Target, an Activator of Hsp90 ATPase homologue 1/2-like C-terminal domain-containing protein from Nocardia: MATTRIGTHINAPRSTVYRLLLDGDAVGAWMVPDGMTSEVHRFEPVEGGSFSITITYDASTDAGDTDLQHDAYFGTFRSLVPDEQVVEVLEFVTVRPEMTGAQSVTFTLTDVDGGTLLDVLHEGVPPGLGLADNEGTWQIALTKLASLAERGTID

Starting design, a 78-residue minibinder: RRAFFVDAAALLDFFGRIEEFLIFLEIALDEAIEEFDDEEVDEAIDEILEEFRESPNYDPEDEEKLKEFLRRMRRRLR

Computed backbone of the complex, before any changes:
Amino acid sequence: MATTRIGTHINAPRSTVYRLLLDGDAVGAWMVPDGMTSEVHRFEPVEGGSFSITITYDASTDAGDTDLQHDAYFGTFRSLVPDEQVVEVLEFVTVRPEMTGAQSVTFTLTDVDGGTLLDVLHEGVPPGLGLADNEGTWQIALTKLASLAERGTID
Amino acid sequence: RRAFFVDAAALLDFFGRIEEFLIFLEIALDEAIEEFDDEEVDEAIDEILEEFRESPNYDPEDEEKLKEFLRRMRRRLR
């Protein structure tokens, strides 16, 4: 199991960023890899509340009888500290041993001049996810989150 | 005994609703159909039904929905 840590600066208040971390529709929009679609089936943003999400993509087959490929994960909000921290625990829905296991994601928000420093700590990263690939996936997601947060402050 | 599996009891306990459970179970079984031999998947399907029957949240109406779902998944092995 490995750990990924990544940070980004967002030109929006902590309250805006915190809200988008806990908004199911927003999570469906920003926490998704490029070229894929996310569907949020459950999103209960309270401590002990649960979430479940599927991600749909074409597995690069062009055959006429193509099945769409899906990934899925589910988990709970372990800790919610308003405008400061969100801790999630989750796991993938998978039969592949290299992708199994409990993971945690800690989002930490700090005021900085002109906005928010968001720190993401992803622990228990399954060995089936490459560390560089996981970091790149987070960078893409955080860029989308920042865009949503910065657009939301404009109205 | 080989233990590739979906932990069906844990998924059912987490979701608490058969419809949501089946959405996620299908994703796991789609993966298994692509990754494992038909015999291995067939055995996993049998194990899923047994784990469901042993769940503390067992509901006979949900079992019928699960059986219909598992029949559909099993037909994809042929």

The site was a sheet on the target, including H41, R42, S52, T54, A72 and F74, bordered by a loop running from V93 to P97. The binder lay against it with its first two helices. All structures and effects on binding described here were predicted by computer, not measured in a laboratory.

The first step was A10->R, at a helix 1 position with no lasting target contact. The design ranked higher and became the current lead. The arginine formed a salt bridge with target E91, probably adding an anchor beyond alanine's reach.

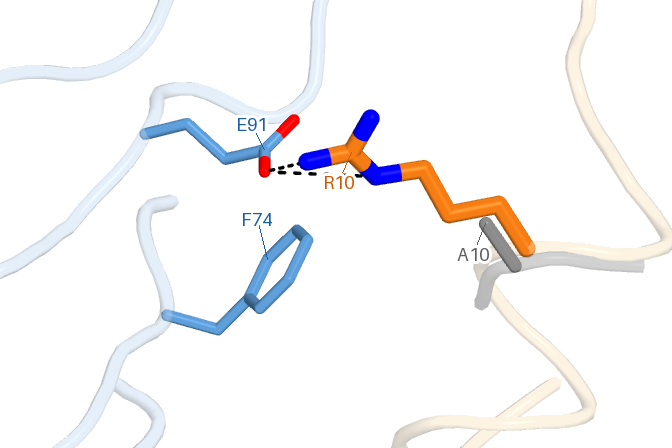
A10->R near target F74 and E91, with the old side chain gray, the new one orange and target residues blue. Here and below, any dashes link polar atoms that lie close in one sampled model; a bond that most other predictions lack is treated as absent in the text.

Step 2 combined R1->M, L12->E and F24->N. Only F24, in helix 2, had engaged the target, covering H41, S52, I53, T54, A72 and V93. The variant ranked far lower and could not be placed reliably. Losing that broad ring was a plausible cause, though it was not isolated.

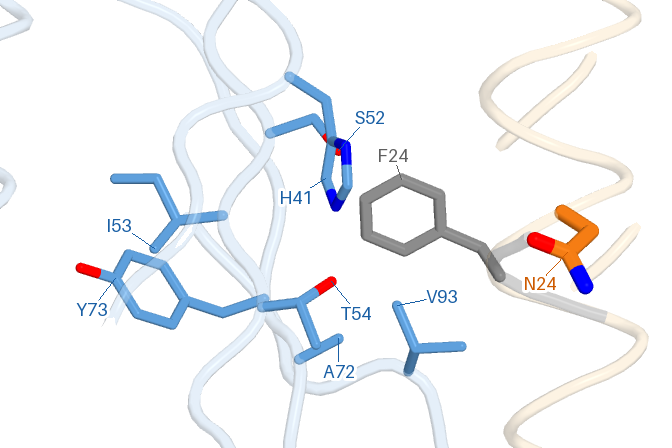
F24->N with target H41, S52, T54 and A72.

Next came D7->M and A9->L, both without steady contacts, and I27->V, where isoleucine rested on target T54 and A72. Together they were expected to help, and they joined the lead. M7 reached target V93, V27 met H70, D71, A72 and V93, and L9 remained uninvolved. Binder L11 also gained V93, so better burial of that valine may have contributed.

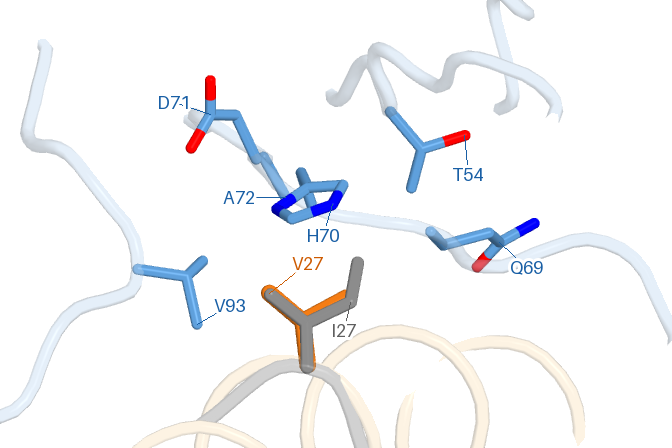
I27->V among target T54, H70, A72 and V93.

In step 4, E34->Q replaced a helix 2 glutamate paired with target R96. The ranking hardly moved, and the lead stayed. Glutamine only grazed target Q69, suggesting that the lost salt bridge mattered little.

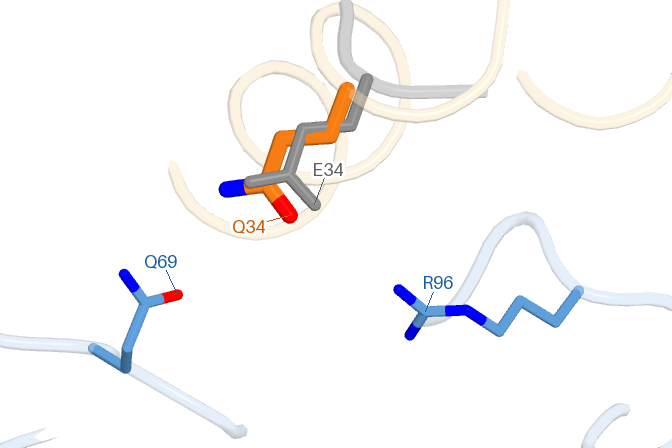
E34->Q beside target Q69 and R96.

Step 5 made M7->S, E20->Q and E31->Q. M7 had covered target V93, E20 had paired with R42, and E31 had paired with R96 while hydrogen-bonding to T94 and the V95 backbone. This combination was expected to hurt badly. All the new residues made hydrogen bonds, but these apparently could not make up for the lost nonpolar packing and salt bridges.

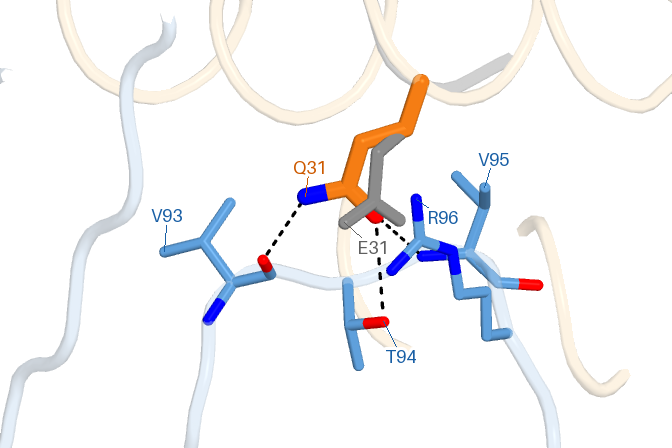
E31->Q against target V93, T94, V95 and R96.

Helix 1 then received A3->Q and F4->L, both at positions touching target V95, and L11->Q, where leucine spanned F74 and V93. The result ranked much worse. Q3 and L4 still touched V95, but Q11 kept only F74. A polar amide between nonpolar target residues was the likeliest, though unproven, culprit.

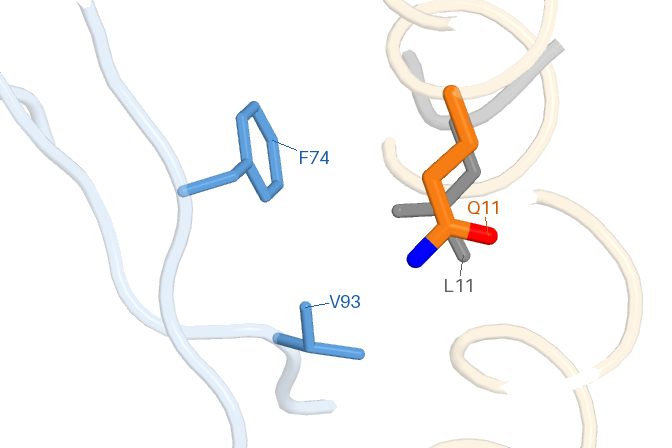
L11->Q near target F74 and V93.

Step 7, E35->R, reversed the charge of a residue that touched target V95 and paired with R96. It ranked level with the lead and was not kept. Arginine lay against R96 despite their like charges, and binder E31 lost its own bridge there, again suggesting little dependence on pairing with R96.

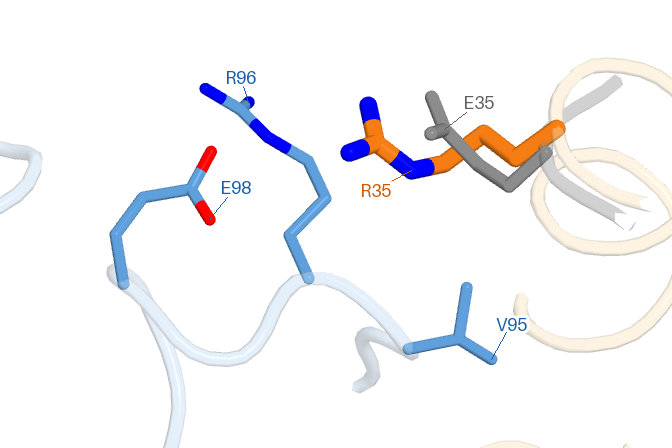
E35->R with target V95, R96 and E98.

Step 8 tried E19->D, F24->H and E35->L. E19 had no steady partner, F24 covered the target sheet from H41 to A72, and E35 met V95 and R96. The design ranked far below the lead. D19 stayed free, L35 leaned on R96, and H24 touched only H41 and V93, so poorer coverage of the sheet may have been part of the cost.

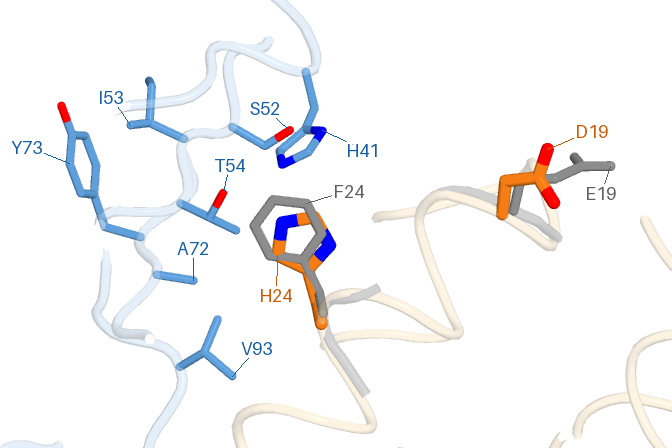
F24->H and E19->D, with target H41, S52, T54 and V93.

F4->I, F36->Y and E68->A followed. Both phenylalanines had rested on target V95, while binder E68, in helix 4, made no steady contact. The set ranked better and became the current lead. I4 and Y36 preserved the packing, binder A32 joined them, and Y36 added a hydrogen bond to the V95 backbone. A68 stayed out of contact. A snugger grip on the loop could explain the gain, although no single replacement could be credited.

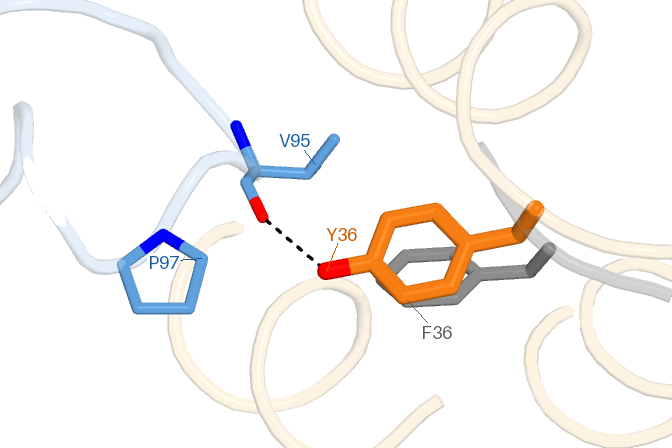
F36->Y beside target V95 and P97.

Step 10 made F24->H alone, at the ring covering target H41, S52, I53, T54 and A72. It was expected to hurt. Histidine touched only V93, so the smaller, more polar ring seemed to fill this position less well.

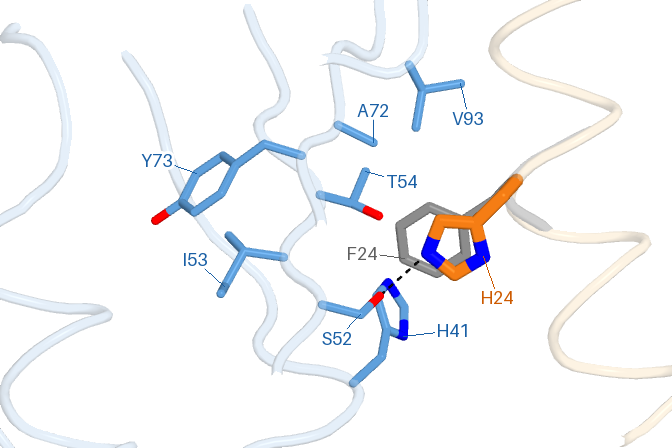
F24->H with target S52, T54, A72 and V93.

F24->K replaced the same sheet-covering ring in step 11, and ranked lower than the lead. Lysine hydrogen-bonded to target S52, T54 and the I53 backbone and lay against S52, A72 and V93. Those bonds perhaps failed to repay the cost of partly burying a charge.

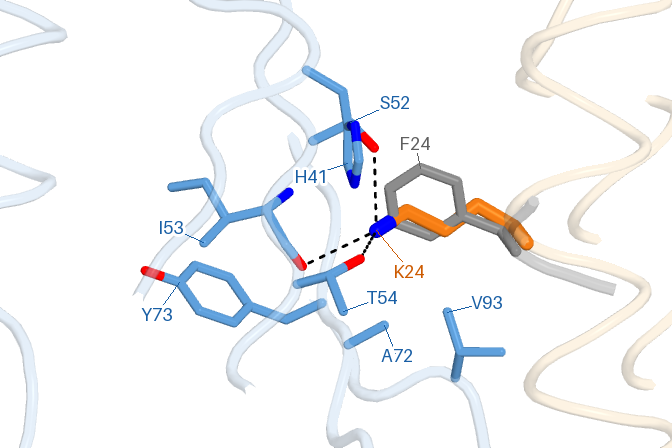
F24->K with target S52, I53, T54 and A72.

In step 12, V27->I restored the original residue where valine touched target H70, D71, A72 and V93. The ranking was essentially unchanged, and valine stayed. Isoleucine traded A72 for T54, so either branched side chain appeared to fit, and the gain in step 3 more likely came from its other replacements.

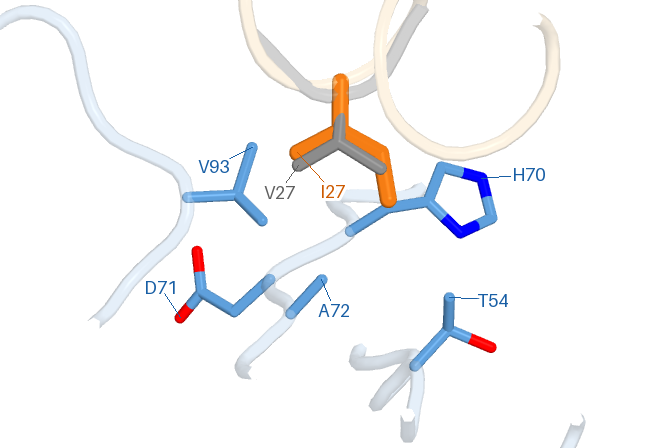
V27->I among target T54, H70, D71 and A72.

Step 13 combined F24->H and V27->I, at those same sheet contacts, with E35->L, where glutamate now simply rested on target R96. It ranked about even with the lead, which was retained. H24 hydrogen-bonded to S52, I27 touched H70 and V93, and L35 stayed on R96. The contacts did not clearly explain why histidine was tolerated here, but its cost evidently depended on context.

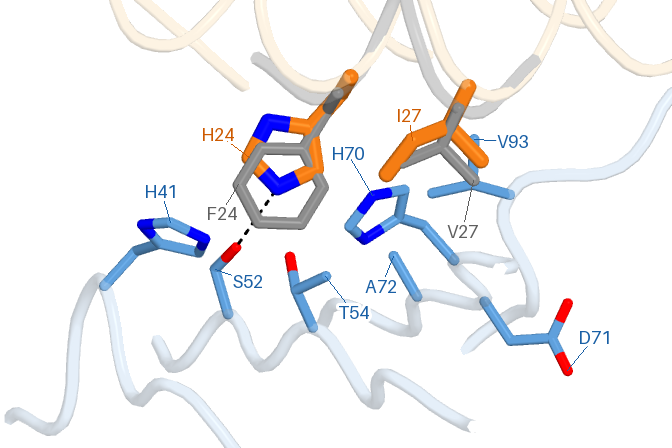
F24->H and V27->I with target S52, H70 and V93.

Step 14 brought L11->M, I23->V and A28->D. L11 had spanned target F74 and V93, I23 had touched H41, and A28 had skimmed V93 and V95. The variant ranked far worse, with no dependable binding position. An aspartate beside those valines may have been costly, as may the reshaped packing at 11 and 23.

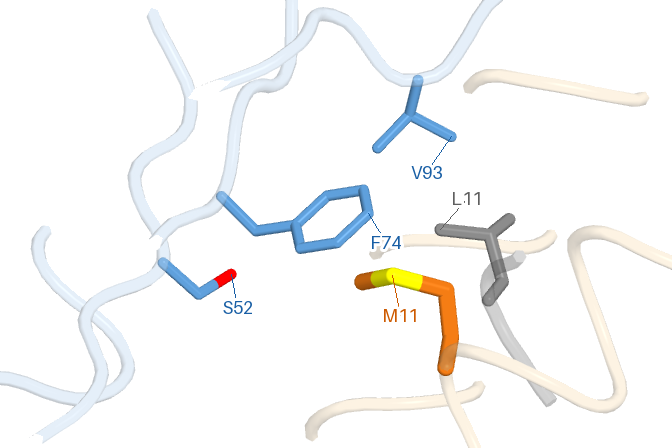
L11->M near target S52, F74 and V93.

Then came M7->K, R10->E and E34->P. M7 had lain on target V93 and T94, R10 had paired with E91, and E34 had hydrogen-bonded to Q69. The expected harm was large. K7 took over the E91 bridge and bonded to the F92 backbone, but E10 brought a like charge near E91, and P34 lost contact. Repulsion, lost methionine packing and a proline-strained helix could each have contributed.

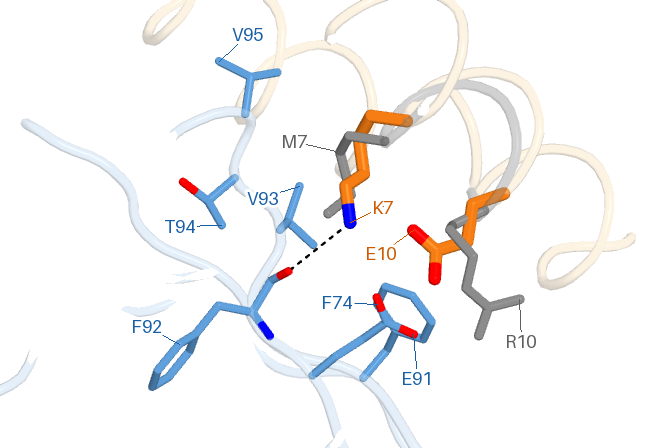
M7->K and R10->E with target E91, F92, V93 and T94.

Step 16 applied E35->L alone, to the glutamate resting on target R96. It ranked neither higher nor lower to any clear degree and was not adopted. Leucine made the same contact, consistent with a permissive position.

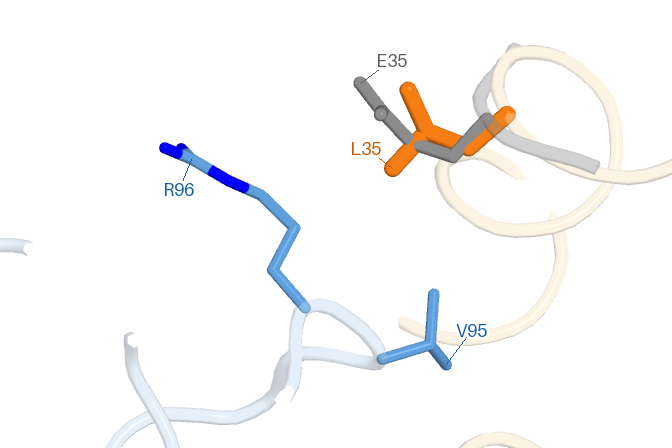
E35->L next to target V95 and R96.

Step 17 made A3->L, F24->L and E31->S. A3 had brushed target V95 and P97, F24 had covered the sheet, and E31 had lain along T94 to R96. The ranking held roughly steady, leaving the lead in place. L3 settled on V95 and P97, L24 kept only S52, and S31 preserved the hydrogen bonds to T94 and the V95 backbone. New packing on the loop may have offset losses on the sheet.

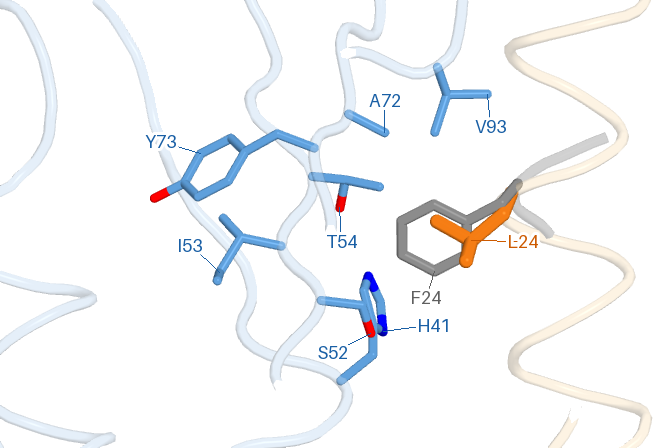
F24->L with target H41, S52, T54 and A72.

The best design came from step 9 and carried F4->I, D7->M, A9->L, A10->R, I27->V, F36->Y and E68->A. It ranked far higher than the start, with a confidently predicted interface.

Final sequence: RRAIFVMALRLLDFFGRIEEFLIFLEVALDEAIEEYDDEEVDEAIDEILEEFRESPNYDPEDEEKLKAFLRRMRRRLR

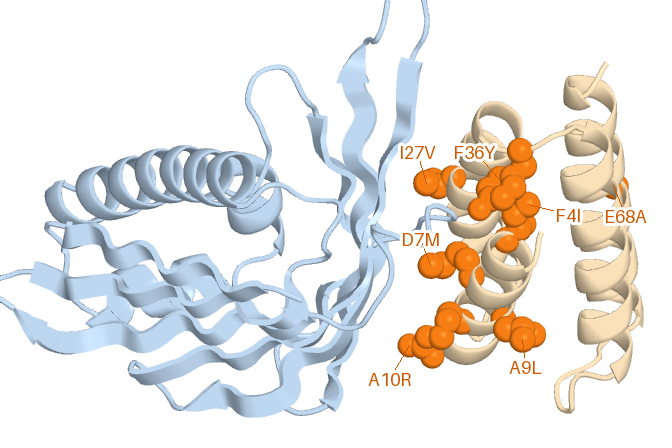
The final complex, with the target pale blue, the binder pale orange and side chains that differ from the start as orange spheres.

Against this target, the predictions favored nonpolar cover for the V93 and V95 loop from binder I4, M7, L11, V27, A32 and Y36, with hydrogen bonds to it from positions 31 and 36. On the sheet, the best design placed L11 and F14 on target F74, F15 on S52, I23 on H41 and F24 across the middle, with valine or isoleucine equally suitable at 27. Arginine at 10, facing target E91, was the only gain traced to a single replacement. Glutamate at 20 faced R42 but was never tested alone, while charge pairing with R96 from 34 or 35 appeared dispensable.

The predictions disfavored histidine or lysine alone at 24, although histidine and leucine were tolerated in certain combinations. Polar residues at 7 or 11, acids at 10 or 28 and proline at 34 also looked best avoided, with the caution that each lost only alongside other replacements.